# A nanobody against a Rhodobacterales toxin

The nanobody covers a mostly helical surface of a toxin from Rhodobacterales, where a hydrophobic patch lies among charged and polar side chains. All structures and binding changes described here come from computer prediction, with no laboratory measurement behind them.

Target sequence: MPEIKFTNAARRDLKSIFTYSTRKWGQQQAKRYADQLFVHVEKIASDAVFSKNIPSTPRDLRQSSVGRHLIIFEQTDGQILIVRVLHEAMDITRHIGQSD

Starting nanobody: QVQLVESGGGVVQTGDSLMLSCTVSGHTSSVDVMGWFRQTPRKQREFVAAIDVRIGLTIYGNSVKGRFTVSRDNAKNMVYLRMNSLKPEDTAVYFCAVSSSIRLSLFENPDLWYWGQGTQVTVSS

A model of the two together, with the target as the first chain:
Amino acid sequence: MPEIKFTNAARRDLKSIFTYSTRKWGQQQAKRYADQLFVHVEKIASDAVFSKNIPSTPRDLRQSSVGRHLIIFEQTDGQILIVRVLHEAMDITRHIGQSD
Amino acid sequence: QVQLVESGGGVVQTGDSLMLSCTVSGHTSSVDVMGWFRQTPRKQREFVAAIDVRIGLTIYGNSVKGRFTVSRDNAKNMVYLRMNSLKPEDTAVYFCAVSSSIRLSLFENPDLWYWGQGTQVTVSS
Repeated sequence: MPEIKFTNAARRDLKSIFTYSTRKWGQQQAKRYADQLFVHVEKIASDAVFSKNIPSTPRDLRQSSVGRHLIIFEQTDGQILIVRVLHEAMDITRHIGQSD
Repeated sequence: QVQLVESGGGVVQTGDSLMLSCTVSGHTSSVDVMGWFRQTPRKQREFVAAIDVRIGLTIYGNSVKGRFTVSRDNAKNMVYLRMNSLKPEDTAVYFCAVSSSIRLSLFENPDLWYWGQGTQVTVSS
């Protein structure tokens, strides 16, 4: 079972999703959606869900859909690194290419 | 085997602020969530606030939302509760608590947590 890690950008993405969901649907619904996202991350790590390569990136990044979001991740020996969690309507290349 | 040491309790006036802290030590590698509960003489422990260690996500009980802030010291295993705009109804014993592998939807279930000894907070009118 690979170790699961989050980039700082992915942590910010998840916090923003929770804050938005809480304002829109209330905290109870937001907790359920956040749990859905975390369960999907676990399924990525156990190879239990579909994922596909993201073409035209300088890294070997993969994507997997859950709810209204795309989990962008990188898999290496013994590790799954969650790079971003983007809304399904976002341009993946534009948001992955932005770095600090 | 985790050890929890609360501090910062005391007697304050209505409208005051107070900050509680908790040092979490021992086998902390299994700790996924740190948080706070409180208990009044009337009955059951009430969920106050928690922070997810994985990403720093914060969850608040309805009675304290907007007034209390939970935070964590990334360099040390410490968790804090800043309590603003305190009311007499906030008078309680406040317990630091930790848990492993808890779902966010289950944070309010007191049976899923390992508890500290508590610190008294008293808010005078």

Residues are numbered sequentially along each chain, not by an antibody scheme. The target's patch comprises Phe6, on a strand, and the helical residues Leu14, Phe18 and Phe38. The nanobody's CDR2 rests on it through Arg54, Ile55, Leu57 and Ile59, while CDR3 meets the target's Lys31 and Asp35. Each mutant is built on the running best, initially the starting nanobody, and compared with it.

## Across CDR2 and CDR3

Ser101Asp, in CDR3, is predicted to impair binding severely. The serine has no stable contact with the target, yet with aspartate the complex cannot be modelled confidently. Contacts do not explain this, and the edit is dropped.

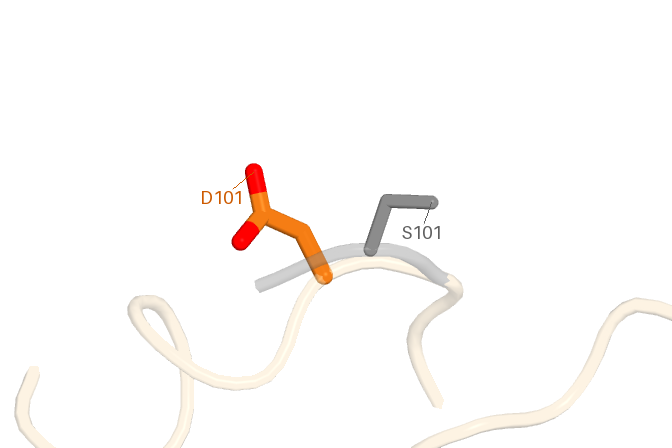
Ser101Asp laid onto the earlier pose, with the old side chain gray and the new one orange; target residues, blue in these close-ups, are too distant to appear here. These views use one predicted model apiece and draw its polar contacts as dashes; only those that persist from model to model count as bonds in the text.

A mutant combining Ile55Phe, Leu57Asp, Arg103Tyr and Leu104Asp underperforms by a wide margin in silico. In the running best, Ile55 nestles against the target's Phe6, Arg11, Leu14 and Phe38, Leu57 against Phe18, Arg103 against Asp35, and Leu104 against Lys31, with a backbone hydrogen bond to Asp35. The mutant has no reliable pose. Carboxylates probably suit the leucine sites poorly, though no single edit can be blamed.

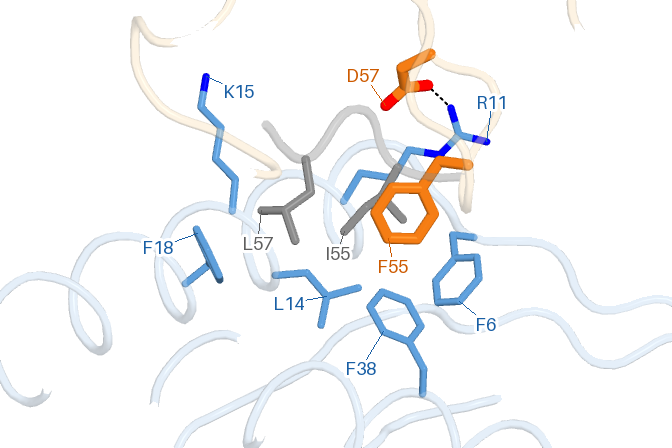
Ile55Phe and Leu57Asp, with the target's Phe6, Arg11, Leu14, Lys15, Phe18 and Phe38.

Leu57Glu, Ile59Thr, Ser105Arg and Glu108Tyr together are also predicted to impair binding greatly, and leave the placement uncertain. The first two put polar groups where aliphatic side chains cover the target's Phe18. The others remove the serine hydroxyl that bonds to Asp35 and the carboxylate that forms a salt bridge with Lys31. Any of these could contribute, and none is kept.

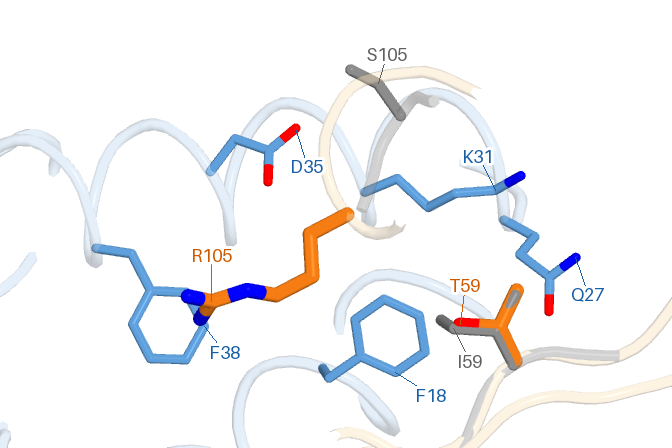
Ile59Thr and Ser105Arg laid onto the earlier pose, near the target's Phe18, Gln27, Lys31, Asp35 and Phe38.

With Arg103Trp alone, the design falls far behind in silico. The arginine lies against the target's Asp35, whereas the tryptophan mutant yields no trustworthy pose. A flexible, positive side chain may suit this acidic edge better than a bulky neutral ring. The starting nanobody remains the running best.

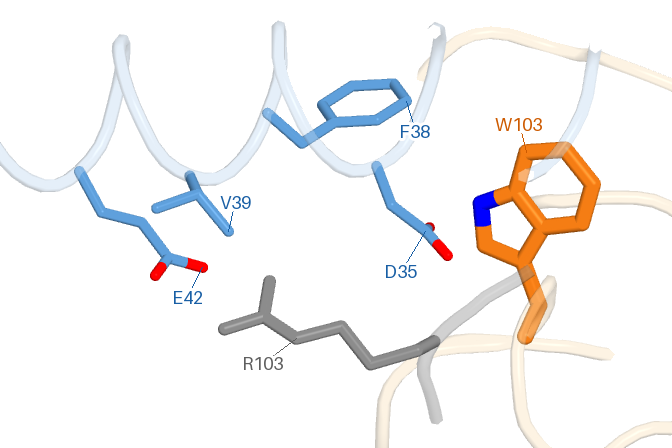
Arg103Trp laid onto the earlier pose, beside the target's Asp35, Phe38, Val39 and Glu42.

## CDR3 around the target's Lys31 and Asp35

Leu106Glu is predicted to improve binding and is carried forward. Neither side chain touches the target consistently, so the cause is unclear. An acid might favor the loop's bound shape or complement the target's basic residues from a distance.

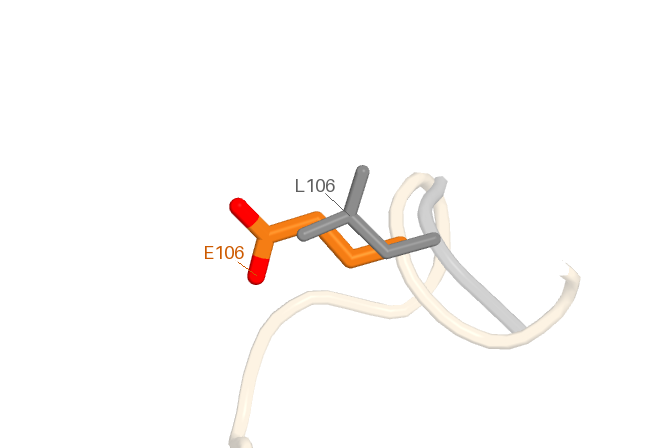
Leu106Glu, with no target residue close enough to draw.

Next door, Ser105Thr outperforms the running best in silico and is adopted. Threonine preserves serine's backbone and side-chain hydrogen bonds to the target's Asp35, and also packs against Lys31 and Arg32. The added methyl group plausibly helps by meeting the hydrocarbon stems of those long side chains.

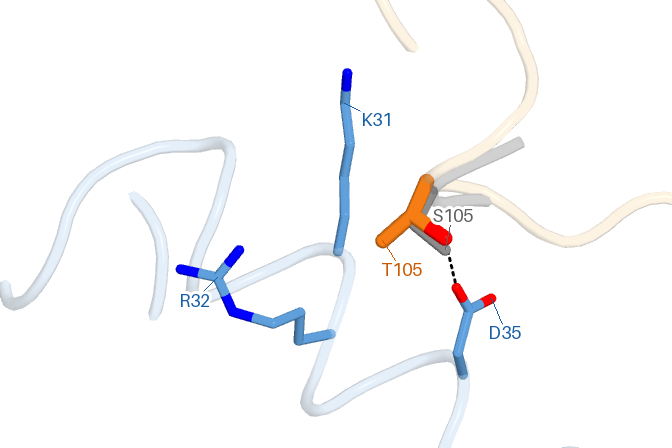
Ser105Thr, with the target's Lys31, Arg32 and Asp35.

Asp111Glu leaves predicted binding essentially unchanged. It lengthens the side chain while keeping the charge, and neither residue makes a lasting contact with the target. Asp111 stays.

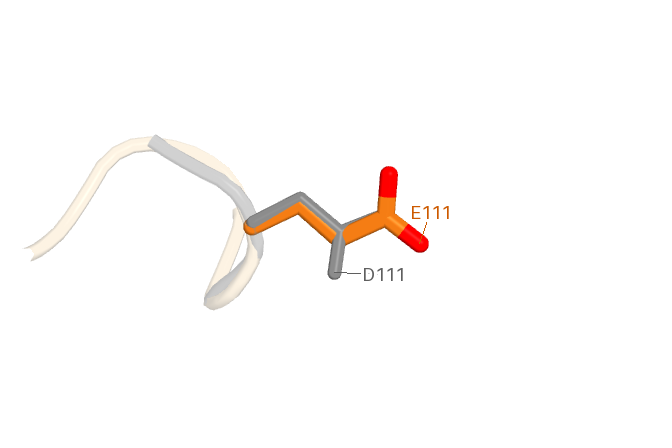
Asp111Glu, with no target residue in drawing range.

## The hydrophobic patch and its polar border

Ile59Val performs on a par with the running best in silico. Isoleucine touches the target's Phe18 and Lys31, and the shorter valine only Lys31. Meanwhile the nanobody's Leu104 gives up packing against Asp35 and reaches Phe18 and Phe38, which may compensate. The edit is not taken up at this point.

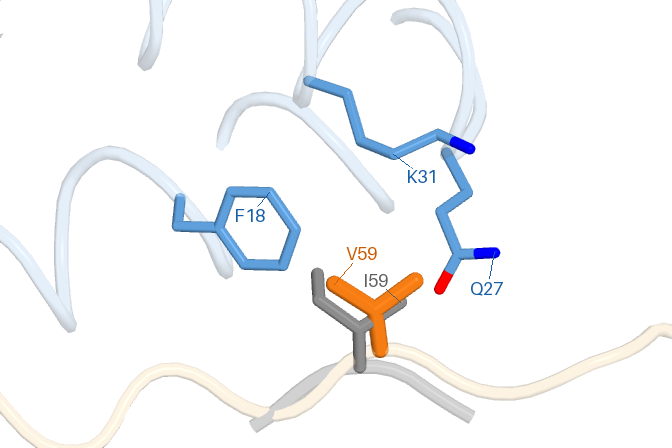
Ile59Val, with the target's Phe18, Gln27 and Lys31.

Ile55Leu is predicted to impair binding and is discarded. Leucine meets the same target residues as isoleucine: Phe6, Arg11, Leu14 and Phe38. Nearby, the nanobody's Arg54 loses Phe38 and Ile59 gains Gln27. Since the two side chains are isomers, shape probably matters here as well as hydrophobicity.

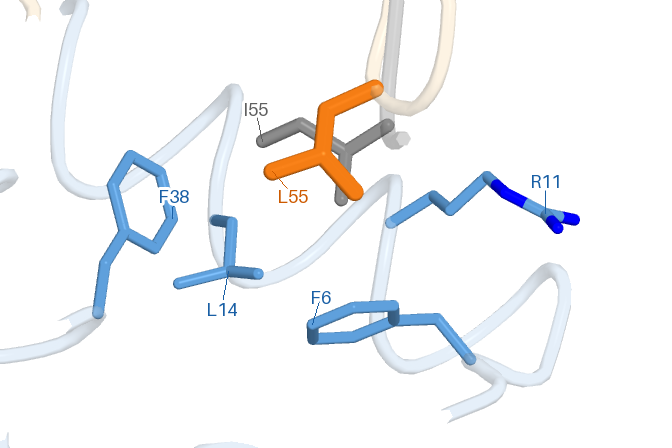
Ile55Leu among the target's Phe6, Arg11, Leu14 and Phe38.

Arg54Phe likewise underperforms in silico. Arginine lies against the target's Phe38, but phenylalanine loses that contact and only grazes Arg11. The ring apparently cannot reproduce arginine's fit, even beside an aromatic partner, so Arg54 is retained.

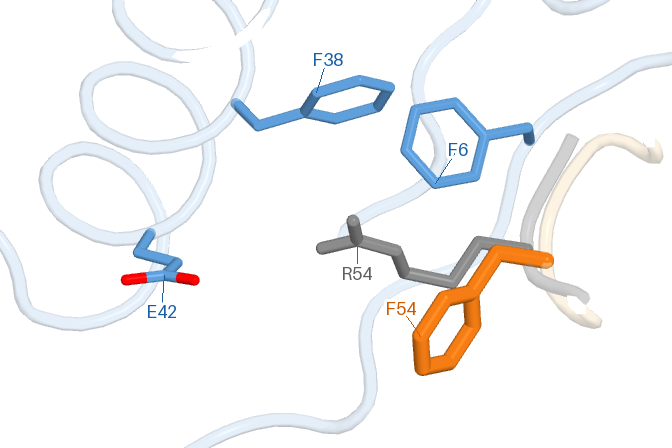
Arg54Phe, near the target's Phe6, Phe38 and Glu42.

For Thr105Leu, back in CDR3, no clear change in binding is predicted. Leucine keeps the packing against the target's Lys31 and Arg32 and the backbone hydrogen bond to Asp35. It cannot make the side-chain hydrogen bond, and the nanobody's Ile59 also loses Lys31. The hydroxyl thus seems dispensable when a larger nonpolar group takes its place. Thr105 stays.

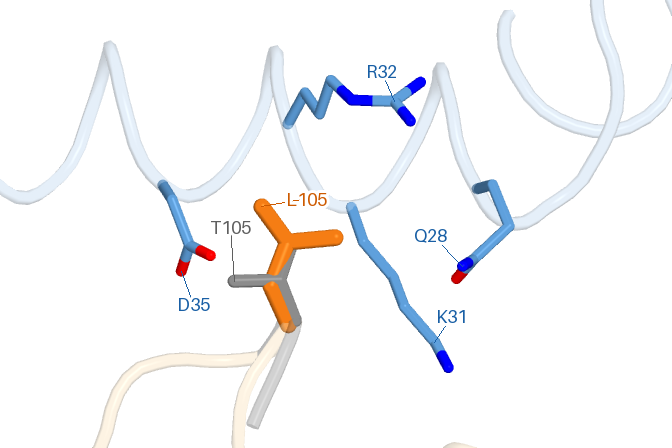
Thr105Leu, with the target's Gln28, Lys31, Arg32 and Asp35.

On its own, Leu57Glu is predicted to impair binding drastically and is rejected. Leucine rests on the target's Lys15 and Phe18, while glutamate gives no dependable pose. The likely cost is placing a charge against the aromatic ring, which the neighboring lysine does not appear to offset.

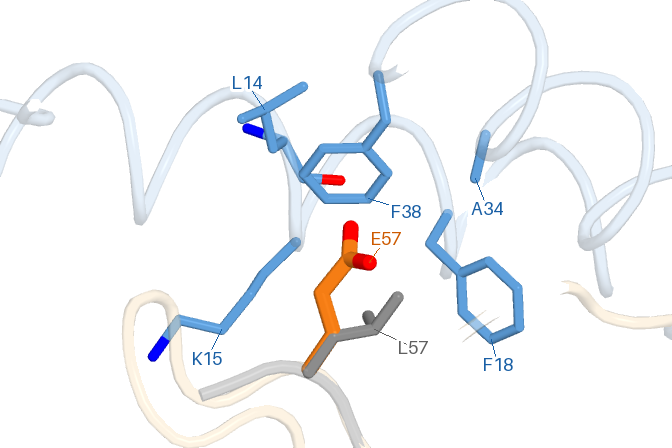
Leu57Glu laid onto the earlier pose, by the target's Leu14, Lys15, Phe18, Ala34 and Phe38.

Ile55Thr underperforms heavily in silico and is also set aside. Isoleucine's packing against the target's Phe6, Arg11, Leu14 and Phe38 gives way to an uncertain placement. Threonine shares its branching near the backbone but is smaller and polar, so it presumably fills this site less well.

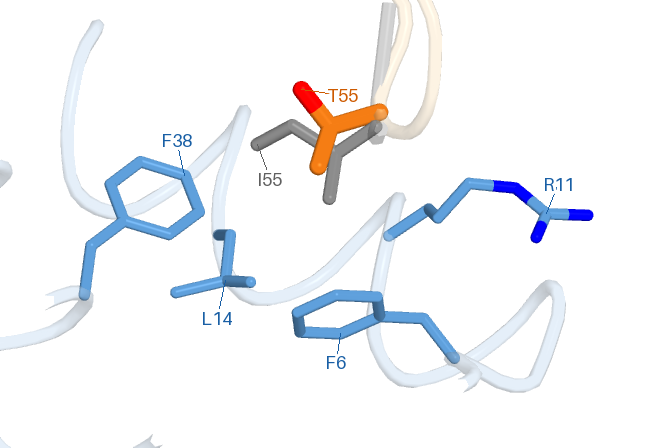
Ile55Thr laid onto the earlier pose, among the target's Phe6, Arg11, Leu14 and Phe38.

Asp52Glu is predicted to improve binding and joins the running best. Neither acid holds a contact with the target, but the rest of CDR2 adjusts: Leu57 gains the target's Phe38, Arg54 loses it, and Ile59 gains Gln27. The benefit may come indirectly, through how the loop is seated.

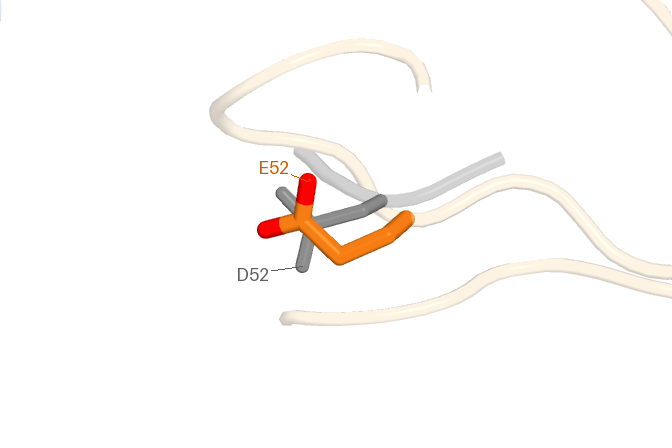
Asp52Glu, with no target residue near enough to show.

## CDR2 and the neighboring loops

The combination of Asp32Asn, Ile55Thr, Gly56Asp and Thr105Ser underperforms in silico and is not kept. The nanobody's position 32, in CDR1, stays clear of the target, and position 56 loses a faint contact with Lys15. This time Thr55 is placed against Phe6, Leu14 and Phe38, but misses Arg11. Ser105 keeps its hydrogen bonds to Asp35 while losing Lys31 and Arg32. Among other shifts, a salt bridge to the target's Glu42 passes from Arg103 to Arg54. The loss fits the earlier results at positions 55 and 105, though it cannot be divided among the edits.

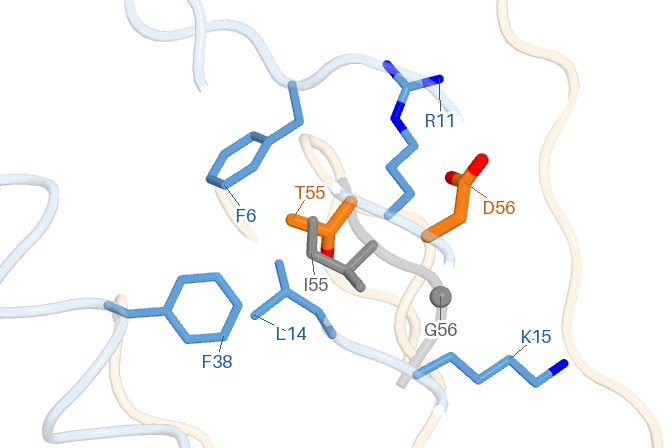
Ile55Thr and Gly56Asp, with the target's Phe6, Arg11, Leu14, Lys15 and Phe38.

Made together, Gly56Asp, Ile59Val, Ser101Asp and Ile102Pro are predicted to improve binding, and all are carried forward. Asp56, like glycine, only brushes the target's Lys15. Val59 keeps Phe18 but loses Gln27 and Lys31. Asp101 still has no stable contact, and Pro102 newly skims Asp35. Elsewhere, Arg54 moves from Phe6 to Phe38, Ile55 regains a backbone hydrogen bond to Lys15, and Leu104 reaches Phe18, while Leu57 leaves Phe38 and Arg103 leaves Asp35.

No one edit can be credited. Ser101Asp, so costly alone in the starting nanobody, is accommodated here, which suggests that its effect depends on the surrounding sequence, perhaps through the shape of CDR3.

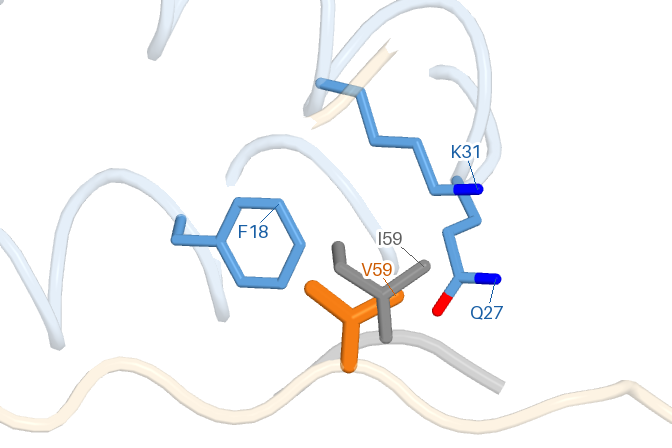
Ile59Val within the combined mutant, with the target's Phe18, Gln27 and Lys31.

Arg54Lys is predicted to impair binding sharply, so arginine stays. Lysine keeps the charge and the contact with the target's Phe38, and even adds Phe6, so the contacts do not account for the loss. Arginine's flat guanidinium group may offer stacking or loop support that neither lysine nor phenylalanine supplies.

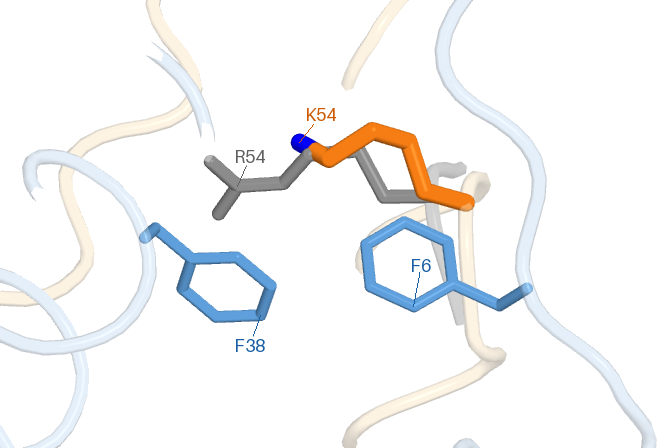
Arg54Lys, with the target's Phe6 and Phe38.

## The assembled interface

The best design overall carries Asp52Glu, Gly56Asp, Ile59Val, Ser101Asp, Ile102Pro, Ser105Thr and Leu106Glu. It far outperforms the starting nanobody in silico, and its interface is modelled with confidence.

Final nanobody: QVQLVESGGGVVQTGDSLMLSCTVSGHTSSVDVMGWFRQTPRKQREFVAAIEVRIDLTVYGNSVKGRFTVSRDNAKNMVYLRMNSLKPEDTAVYFCAVSSDPRLTEFENPDLWYWGQGTQVTVSS

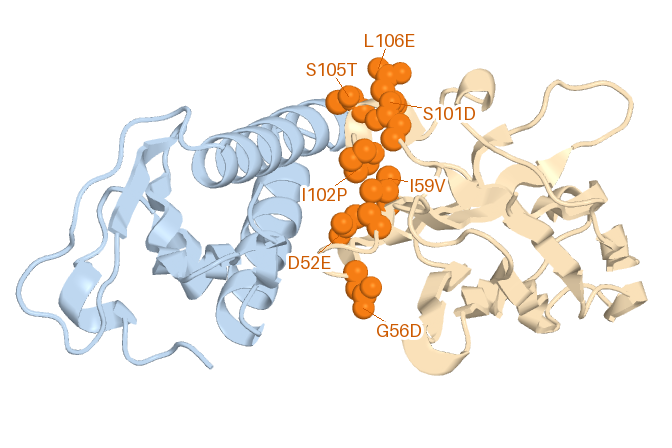
The whole final complex, with the target pale blue, the nanobody pale orange and the side chains that differ from the start as orange spheres.

## What the target wants from a binder

The predictions favor aliphatic cover for the hydrophobic patch: isoleucine at binder position 55 against the target's Phe6, Arg11, Leu14 and Phe38, leucine at 57 against Lys15 and Phe18, and valine or isoleucine at 59. At position 54, beside Phe38, they prefer arginine to lysine or phenylalanine.

Along the polar border, they favor threonine or leucine at position 105, packing against the target's Lys31 and Arg32. The modelled interface also retains Leu104 against Phe18 and Lys31, backbone hydrogen bonds from positions 104 and 105 to Asp35 and from framework Tyr60 to Gln27, and a salt bridge from Glu108 to Lys31. Glutamates at binder positions 52 and 106 are predicted to help without stable contacts of their own.

The predictions argue against an acid at position 57, leucine or threonine at 55, tryptophan at 103, and Ser101Asp alone in the starting sequence. Acidic edits fare best away from direct contact, and even there the surrounding sequence matters.